Nanobody design against polyhydroxyalkanoic acid synthase

The target is a polyhydroxyalkanoic acid synthase from Betaproteobacteria, and the sequence used here may be a single domain of it.

Target sequence: MSIQIRHSHNKSQEEARKLAEQVAEQMKNEFAMEYRWDGDVLNFQRPGVSGQLMLPPGEVVMDVKLGFLLSAMKPRIEGEVRKFLTQQFG

Starting nanobody: QVQLQESGGGLVQAGGSLRLSCAAAGRTDSLDVVGWFRQAPGKEREFVGTMVLDDGTTYYADSVKGRFIISRDNAKNTVYLQMNSLKPEDTAVYYCAAFRLYRRSGDPLFYWGQGTQVTVSS

Predicted structure:
Amino acid sequence: MSIQIRHSHNKSQEEARKLAEQVAEQMKNEFAMEYRWDGDVLNFQRPGVSGQLMLPPGEVVMDVKLGFLLSAMKPRIEGEVRKFLTQQFG
Amino acid sequence: QVQLQESGGGLVQAGGSLRLSCAAAGRTDSLDVVGWFRQAPGKEREFVGTMVLDDGTTYYADSVKGRFIISRDNAKNTVYLQMNSLKPEDTAVYYCAAFRLYRRSGDPLFYWGQGTQVTVSS
């Protein structure tokens, strides 16, 4: 089961990268999500959740995959992720 | 710590029913999800179904949808798996699992029970 979120922004690529890491830190602190940069793609995972945050020009794009145990929480997880993106990118 | 203990397994004829229980003890107030898995001999553990504890939302594997129902006690200490219209392919050891979505310092994100055997004869 997957979630895809696109969020527009007017930040430079350098600023977008810093904000993306702040989103990843929120996810680490709230959901115990570990993350790692691979070039300009931020990979994240924990048991039951994995995905990527990508930074095309003027956008932040998140793809999130949920394991079966967390499938029933999809709307709640999507809401939390949208909130984090809005808090950081505006 | 959280400890999970399954019960209610046994031998039943095809078409019959069983209700499994998963009793939780310890620091259960922070669990977010309880689910059921099963493992047949020589096979990998497979997903059966899950329930979000605070709102009761459920999700089931296609192979059991419509036949199995997850419910829970209002005290949030016991989750049940009602298994109806049982088939020989439902024969497995059934495991309860609990999962924490939100981080708590030092606590594991998931817990497994010990398992209970269900055998469905033709």
């Amino acid at each position: 089961m997957s979630i895809q979120i696109r969020h527009s922004h007017n930040k430079s690529q350098e600023e977008a990268r810093k904000l993306a890491e702040q989103v990843a830190e929120q996810m680490k602190n709230e959901f115990a999500m570990e993350y790692r940069w691979d070039g300009d793609v931020l990979n994240f995972q924990r048991p039951g959740v994995s995905g990527q945050l990508m930074l095309p020009p003027g956008e932040v794009v998140m793809d999130v995959k949920l394991g079966f145990l967390l499938s029933a929480m999809k709307p709640r997880i999507e809401g939390e992720v949208r909130k984090f993106l809005t808090q950081q990118f505006g | 710590q959280v400890q999970l203990q399954e019960s209610g397994g046994g031998l039943v004829q095809a078409g019959g029913s069983l209700r499994l229980s998963c009793a939780a003890a310890g620091r259960t107030d922070s669990l977010d999800v309880v689910g059921w898995f099963r493992q047949a001999p020589g096979k990998e553990r497979e997903f059966v179904g899950t329930m979000v504890l605070d709102d009761g939302t459920t999700y089931y594997a296609d192979s059991v949808k419509g036949r199995f129902i997850i419910s829970r006690d209002n005290a949030k200490n016991t989750v049940y798996l009602q298994m109806n219209s049982l088939k020989p392919e439902d024969t497995a050891v059934y495991y309860c699992a609990a999962f924490r979505l939100y981080r708590r310092s030092g606590d594991p994100l998931f817990y497994w029970g010990q398992g209970t055997q269900v055998t469905v004869s033709s």

The site on the target combines helical residues (Lys28 to Phe31, Phe68 to Met73, Arg76, Ile77 and Glu80), the strand residues Arg46 and Val49, and the loop residues Ala32, Met33, Pro47 and Gly48. Numbering is sequential along each chain and follows no antibody scheme. All structures and outcomes here are computed rather than measured, so real binding may differ. Each variant makes its substitutions in the best design so far and is compared with it.

1. T50L in CDR2 and R103W in CDR3 are made in the starting nanobody, which has no reliable placement on the target. The result is a predicted loss. The variant cannot be placed with confidence either, so no contacts explain the difference, and the starting design stays.

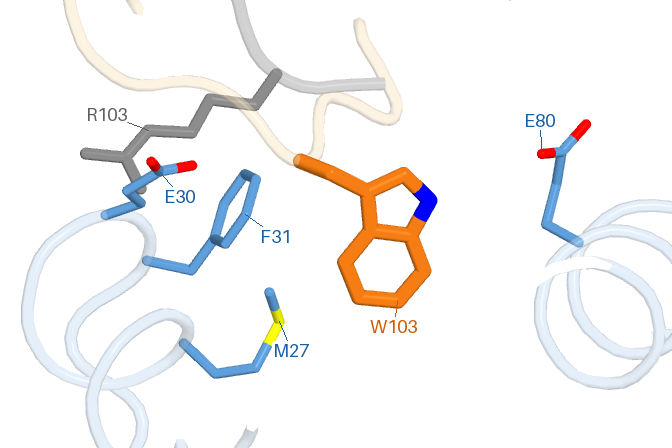
R103W near target Met27, Glu30, Phe31 and Glu80, with the designs overlaid, the old side chain gray, the new one orange and target residues blue. The close-ups each come from a single predicted structure, whose polar contacts are dashed; a bond that most other predictions lack is treated as absent in the text.

2. D32L in CDR1 joins L101I and Y102L in CDR3, again with no dependable contacts for the old residues. The set is predicted to be tolerated, with essentially no change. Binder Leu32 rests on target Met73 and binder Ile101 on target Phe31, while Leu102 only grazes target residues 30 to 32. The substitutions are not kept.

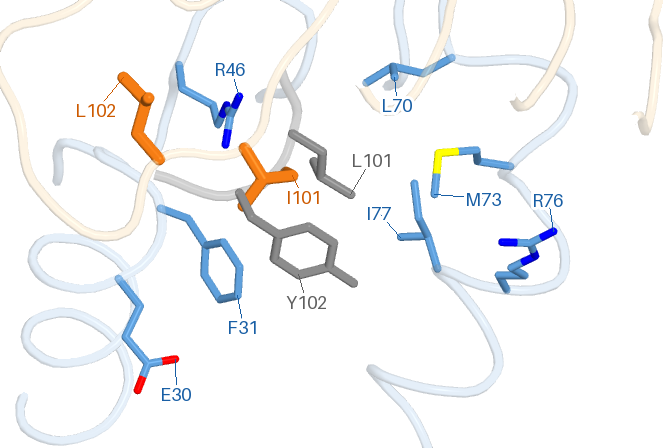
L101I and Y102L with target Glu30, Phe31, Leu70 and Met73.

3. Y59G in CDR2 comes with R100S and L101W in CDR3, replacing residues whose partners are likewise uncertain. Predicted binding is much stronger. Trp101 lies against target Phe31, Val49, Leu70, Met73 and Ile77, and the backbones of both Ser100 and Trp101 hydrogen-bond to target Arg46. Gly59 just brushes target Ala72. The large indole plausibly anchors CDR3 in this hydrophobic cluster, although the variant does not separate the three effects. All three are carried forward.

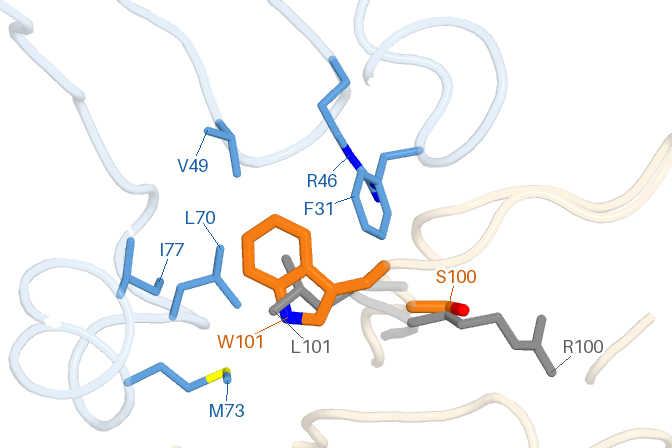
L101W and R100S among target Phe31, Arg46, Val49, Leu70, Met73 and Ile77.

4. V52R, F99D and W101L alter Val52, which sits on target Ala72 and Met73, Phe99, which covers target Arg46, Val49 and Leu70, and the tryptophan in the cluster. Together they are predicted to be damaging and are dropped. Asp99 forms a salt bridge with target Arg46, and binder Tyr102 gains hydrogen bonds to target Arg76 and Glu80. However, Arg52 comes close to that same Arg76, and Leu101 misses target Val49 and Leu70. Charge repulsion and poorer packing may outweigh the new polar contacts.

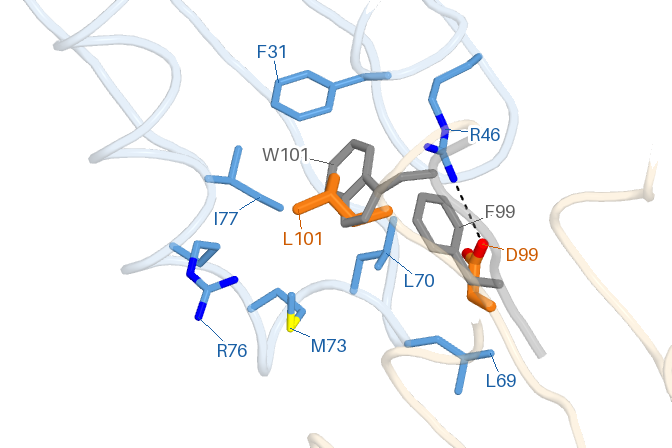
W101L and F99D with target Phe31, Arg46, Leu69, Leu70 and Met73.

5. D55W replaces a CDR2 aspartate that forms a salt bridge with target Arg76. A large predicted loss follows, and Asp55 is retained. The variant has no well-defined position on the target. The charge pair probably helps to hold CDR2 in place, though the bulk of tryptophan could also be at fault.

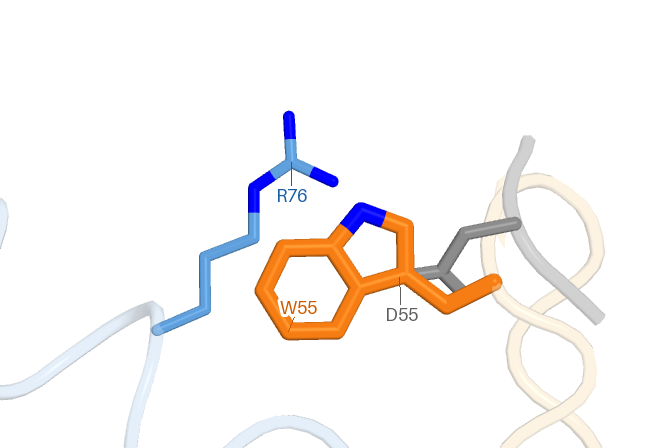
D55W beside target Arg76.

6. V34L and G35Q change CDR1 residues that lightly touch target Leu69, and T57Q changes a CDR2 residue at the edge of target Ala72. Predicted binding is far weaker, so none is kept. The model no longer settles on a binding mode. Each substitution adds bulk, which suggests that at least one of these positions has little spare room.

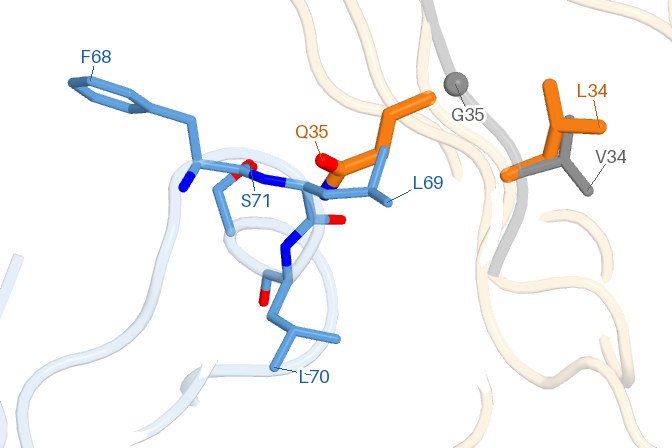
G35Q and V34L overlaid on the earlier design's pose, next to target Phe68, Leu69, Leu70 and Ser71.

7. T50N, V52L and L109I come together. Thr50 lies against target Leu69 and hydrogen-bonds to its backbone, Val52 meets target Ala72 and Met73, and Leu109 leans on target Arg46. The combination is predicted to be highly damaging and is discarded. With no trustworthy complex to inspect, one possible explanation is that CDR2 needs the short, branched shapes of threonine and valine to fit against the helix.

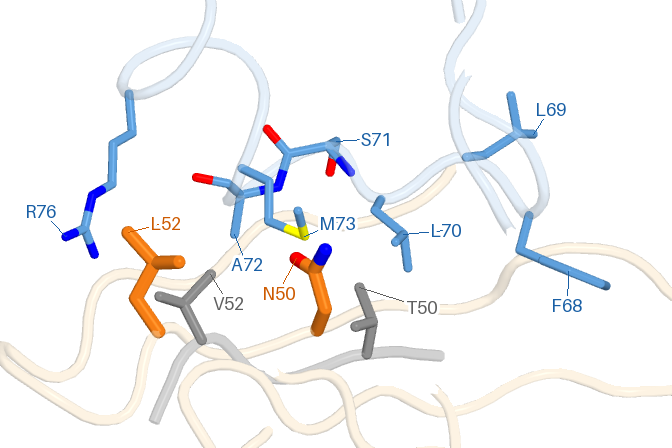
T50N and V52L along target Phe68 to Met73, with Arg76.

8. D54G, A98N and R103L affect Asp54, which forms a salt bridge with target Arg76, Ala98, which skims target Leu69, and Arg103, which shares a backbone hydrogen bond with target Glu30. The predicted loss is large, and the variant is set aside. Leu103 keeps the backbone bond and adds packing on target Ala32, but Gly54 and Asn98 have no lasting partners. Binder Val33 and Ala97 also lose their packing on target Leu70 and Leu69, respectively. The missing salt bridge is a likely contributor.

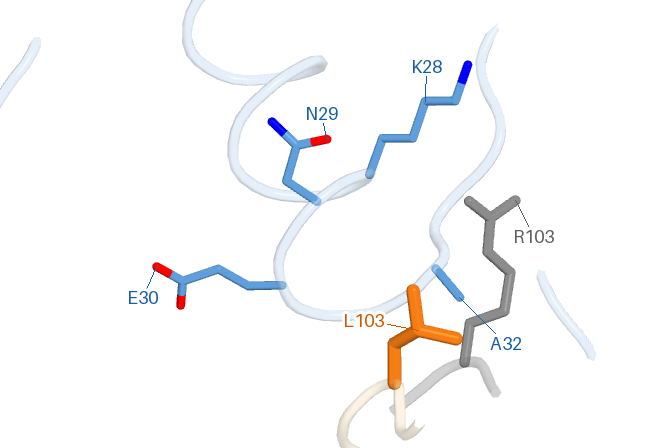
R103L near target Lys28, Asn29, Glu30 and Ala32.

9. D29F changes a CDR1 residue with no consistent target contact, and F110E changes a CDR3 residue that rests on target Leu69. The pair gives a predicted gain and yields the new best design so far. Binder Phe29 still has no steady partner, and Glu110 only grazes target Pro47. Elsewhere, binder Phe99 trades target Arg46 for Gly48 and Leu69, Ala97 eases off that leucine, and Trp101 reaches target Met33. The benefit may come from CDR3 resettling, since the new side chains' own contacts do not explain it.

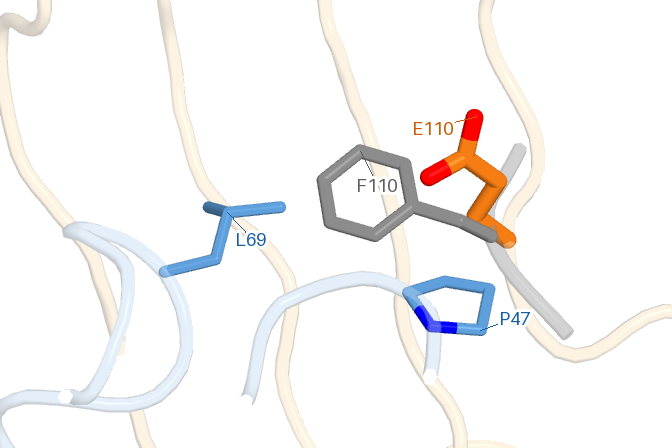
F110E with target Pro47 and Leu69.

10. Y102F and R103H modify neighbors in CDR3. Tyr102 packs against target Phe31 and Glu80 and hydrogen-bonds to the latter, while Arg103 lies on target Phe31 and Ala32 and bonds to the Glu30 backbone. Predicted binding is much weaker, and both old residues stay. Phe102 hardly reaches target Glu30, His103 keeps only target Ala32, and Trp101 loses target Met33 and its own hydrogen bond to Glu80. Removing the tyrosine hydroxyl, the long arginine side chain or both appears to loosen the loop.

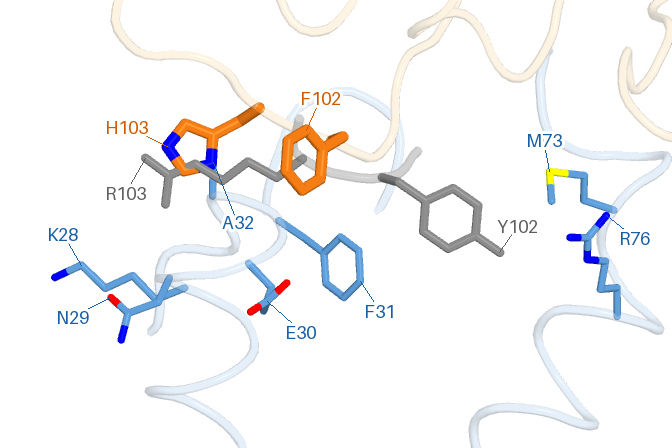
R103H and Y102F beside target Lys28 to Ala32.

11. F29D, G59Y and W101L restore three starting residues. Binder Phe29 has no steady partner, Gly59 brushes target Ala72, and Trp101 fills the hydrophobic cluster and bonds to target Glu80. This is a large predicted loss and is not adopted. Tyr59 gains packing on target Met1, Ser71 and Ala72, but Leu101 packs against only target Phe31 and Met73, and Tyr102 lets go of target Glu80. The contacts at position 59 seemingly cannot offset a poorly filled cluster, and may themselves be unhelpful.

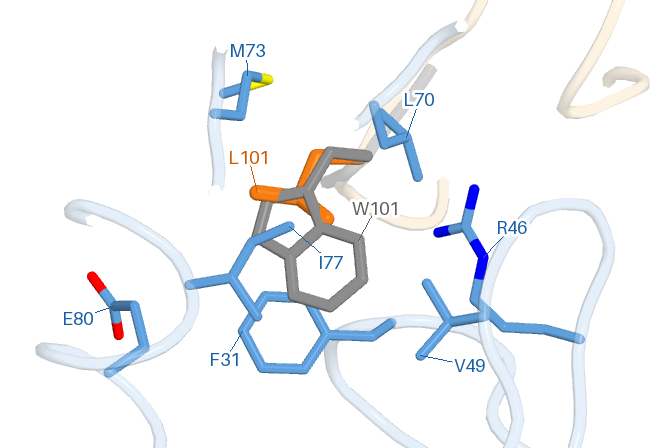
W101L with target Phe31, Val49, Leu70, Met73 and Glu80.

12. F99K and Y102E put charges in place of Phe99, which covers target Pro47, Gly48, Leu69 and Leu70, and Tyr102, the partner of target Phe31 and Glu80. They are predicted to be severely damaging and are dropped. Lys99 retains only the two leucines, and Glu102 sits near the negative charge of target Glu80. Repulsion between the acids and the cost of placing lysine on a nonpolar surface are both plausible causes.

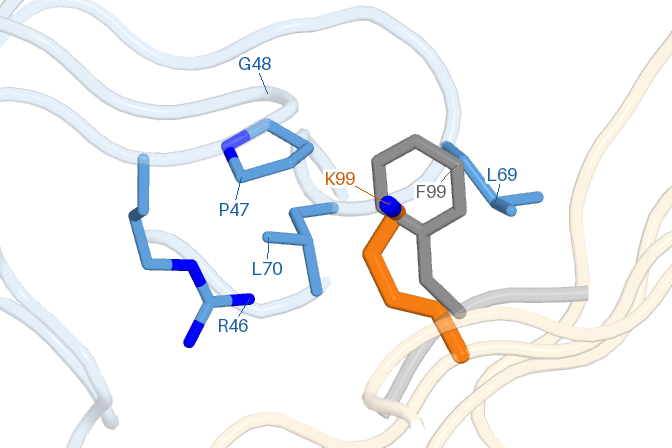
F99K among target Arg46, Pro47, Gly48, Leu69 and Leu70.

13. V52I enlarges the valine on target Ala72 and Met73, and A97G trims an alanine in marginal contact with target Leu69. Predicted binding is far weaker, leaving the best design so far unchanged. Ile52 keeps the same partners, while Gly97 has no steady one. Binder Val33 comes off target Leu70, and target Glu80 loses its hydrogen bond from Trp101 and its packing with Tyr102. The added methyl group or a more flexible CDR3 base may shift how the nanobody sits.

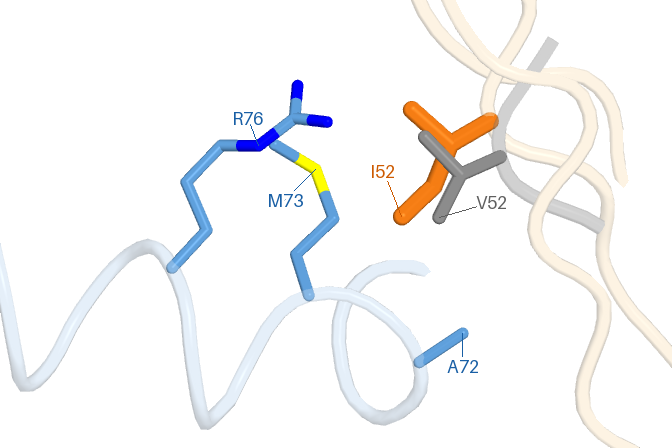
V52I next to target Ala72, Met73 and Arg76.

14. W101L is made alone, replacing the ring that contacts target Phe31, Met33, Arg46, Val49, Leu70, Met73, Ile77 and Glu80. The outcome is a large predicted loss, so tryptophan stays. Leu101 preserves the backbone bond to target Arg46 but packs against only Phe31, Met73 and Ile77, and both it and Tyr102 lack a hydrogen bond to target Glu80. This isolates position 101: leucine seems too small to span the cluster, and its side chain has no hydrogen-bond donor.

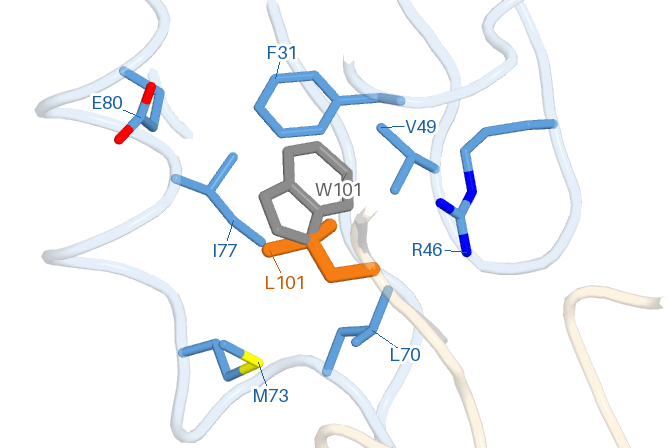
W101L surrounded by target Phe31, Arg46, Val49, Leu70, Met73, Ile77 and Glu80.

15. T50L, on its own, replaces the threonine that touches target Leu69 and hydrogen-bonds to its backbone. It is predicted to be very damaging and is not kept. The nanobody's placement becomes uncertain. Leucine is larger and lacks the hydroxyl, and the polar asparagine was also part of a losing variant, so both threonine's size and its hydrogen bond may matter.

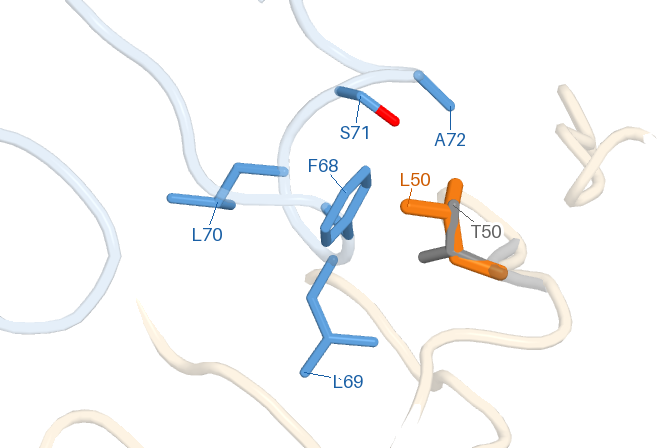
T50L overlaid on the earlier design's pose, beside target Phe68 to Ala72.

16. V52L and D54Y change the valine on target Ala72 and Met73 and an aspartate paired with target Arg76. Predicted binding is much weaker, and the variant is discarded. No reliable arrangement of the complex emerges. Crowding at position 52 or loss of the salt bridge could be responsible, and either would agree with earlier variants.

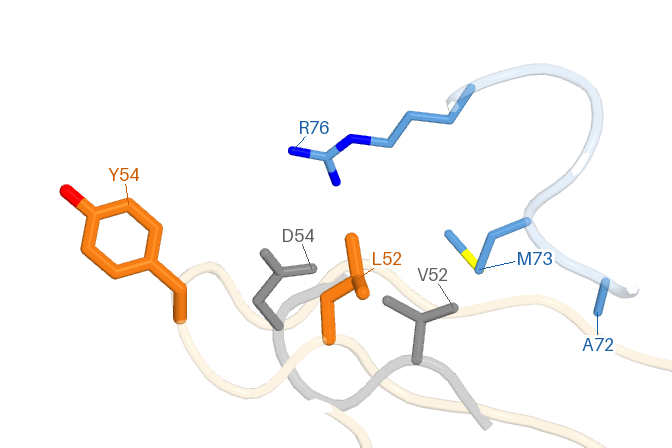
V52L and D54Y with target Ala72, Met73 and Arg76.

17. F99L replaces the aromatic ring lying on target Pro47, Gly48, Leu69 and Leu70. The substitution is predicted to be advantageous and is carried forward. Leu99 keeps all of these but Gly48, and Phe37 in the binder's framework gains packing on target Phe68. A smaller side chain that is still nonpolar may let the framework sit closer to the helix.

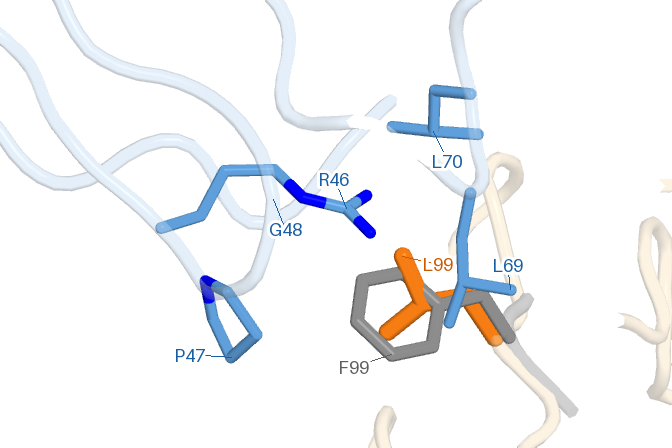
F99L among target Arg46, Pro47, Gly48, Leu69 and Leu70.

The best design overall is variant 17, which carries D29F, Y59G, F99L, R100S, L101W and F110E. Its predicted binding is far stronger than that of the starting nanobody, and its interface is modelled with confidence.

Final nanobody: QVQLQESGGGLVQAGGSLRLSCAAAGRTFSLDVVGWFRQAPGKEREFVGTMVLDDGTTGYADSVKGRFIISRDNAKNTVYLQMNSLKPEDTAVYYCAALSWYRRSGDPLEYWGQGTQVTVSS

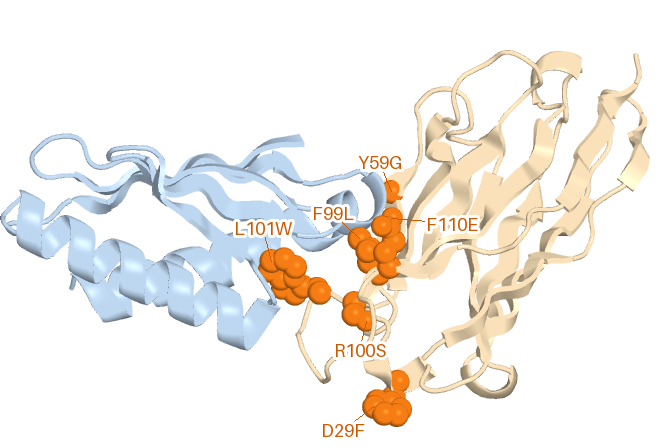
The final complex, with the target pale blue, the binder pale orange and the side chains that differ from the start as orange spheres.

Against this target, the predictions favor a CDR3 built around Trp101, which fills the cluster of target Phe31, Met33, Val49, Leu70, Met73 and Ile77. Hydrogen bonds surround it: from the backbone of binder residues 100 and 101 to target Arg46, from Trp101 and Tyr102 to target Glu80, and from Arg103 to the target backbone at Lys28 and Glu30. Position 99 suits a nonpolar side chain on target Pro47, Leu69 and Leu70, with leucine preferred to phenylalanine.

Along the helix, the predictions favor compact CDR2 residues, with Thr50 on target Leu69 and Val52 on target Ala72 and Met73, and the acidic Asp54 and Asp55 facing target Arg76. Binder Val33, Phe37 and Phe47 add hydrophobic cover around target Phe68 to Leu70. The evidence is most direct at binder positions 50, 55, 99 and 101, each of which was changed alone. The changes to avoid, as far as the predictions show, are shrinking Trp101, enlarging positions 50 or 52, removing the CDR2 aspartates or the Tyr102 hydroxyl, and placing a positive charge near target Arg76 or a negative one near target Glu80.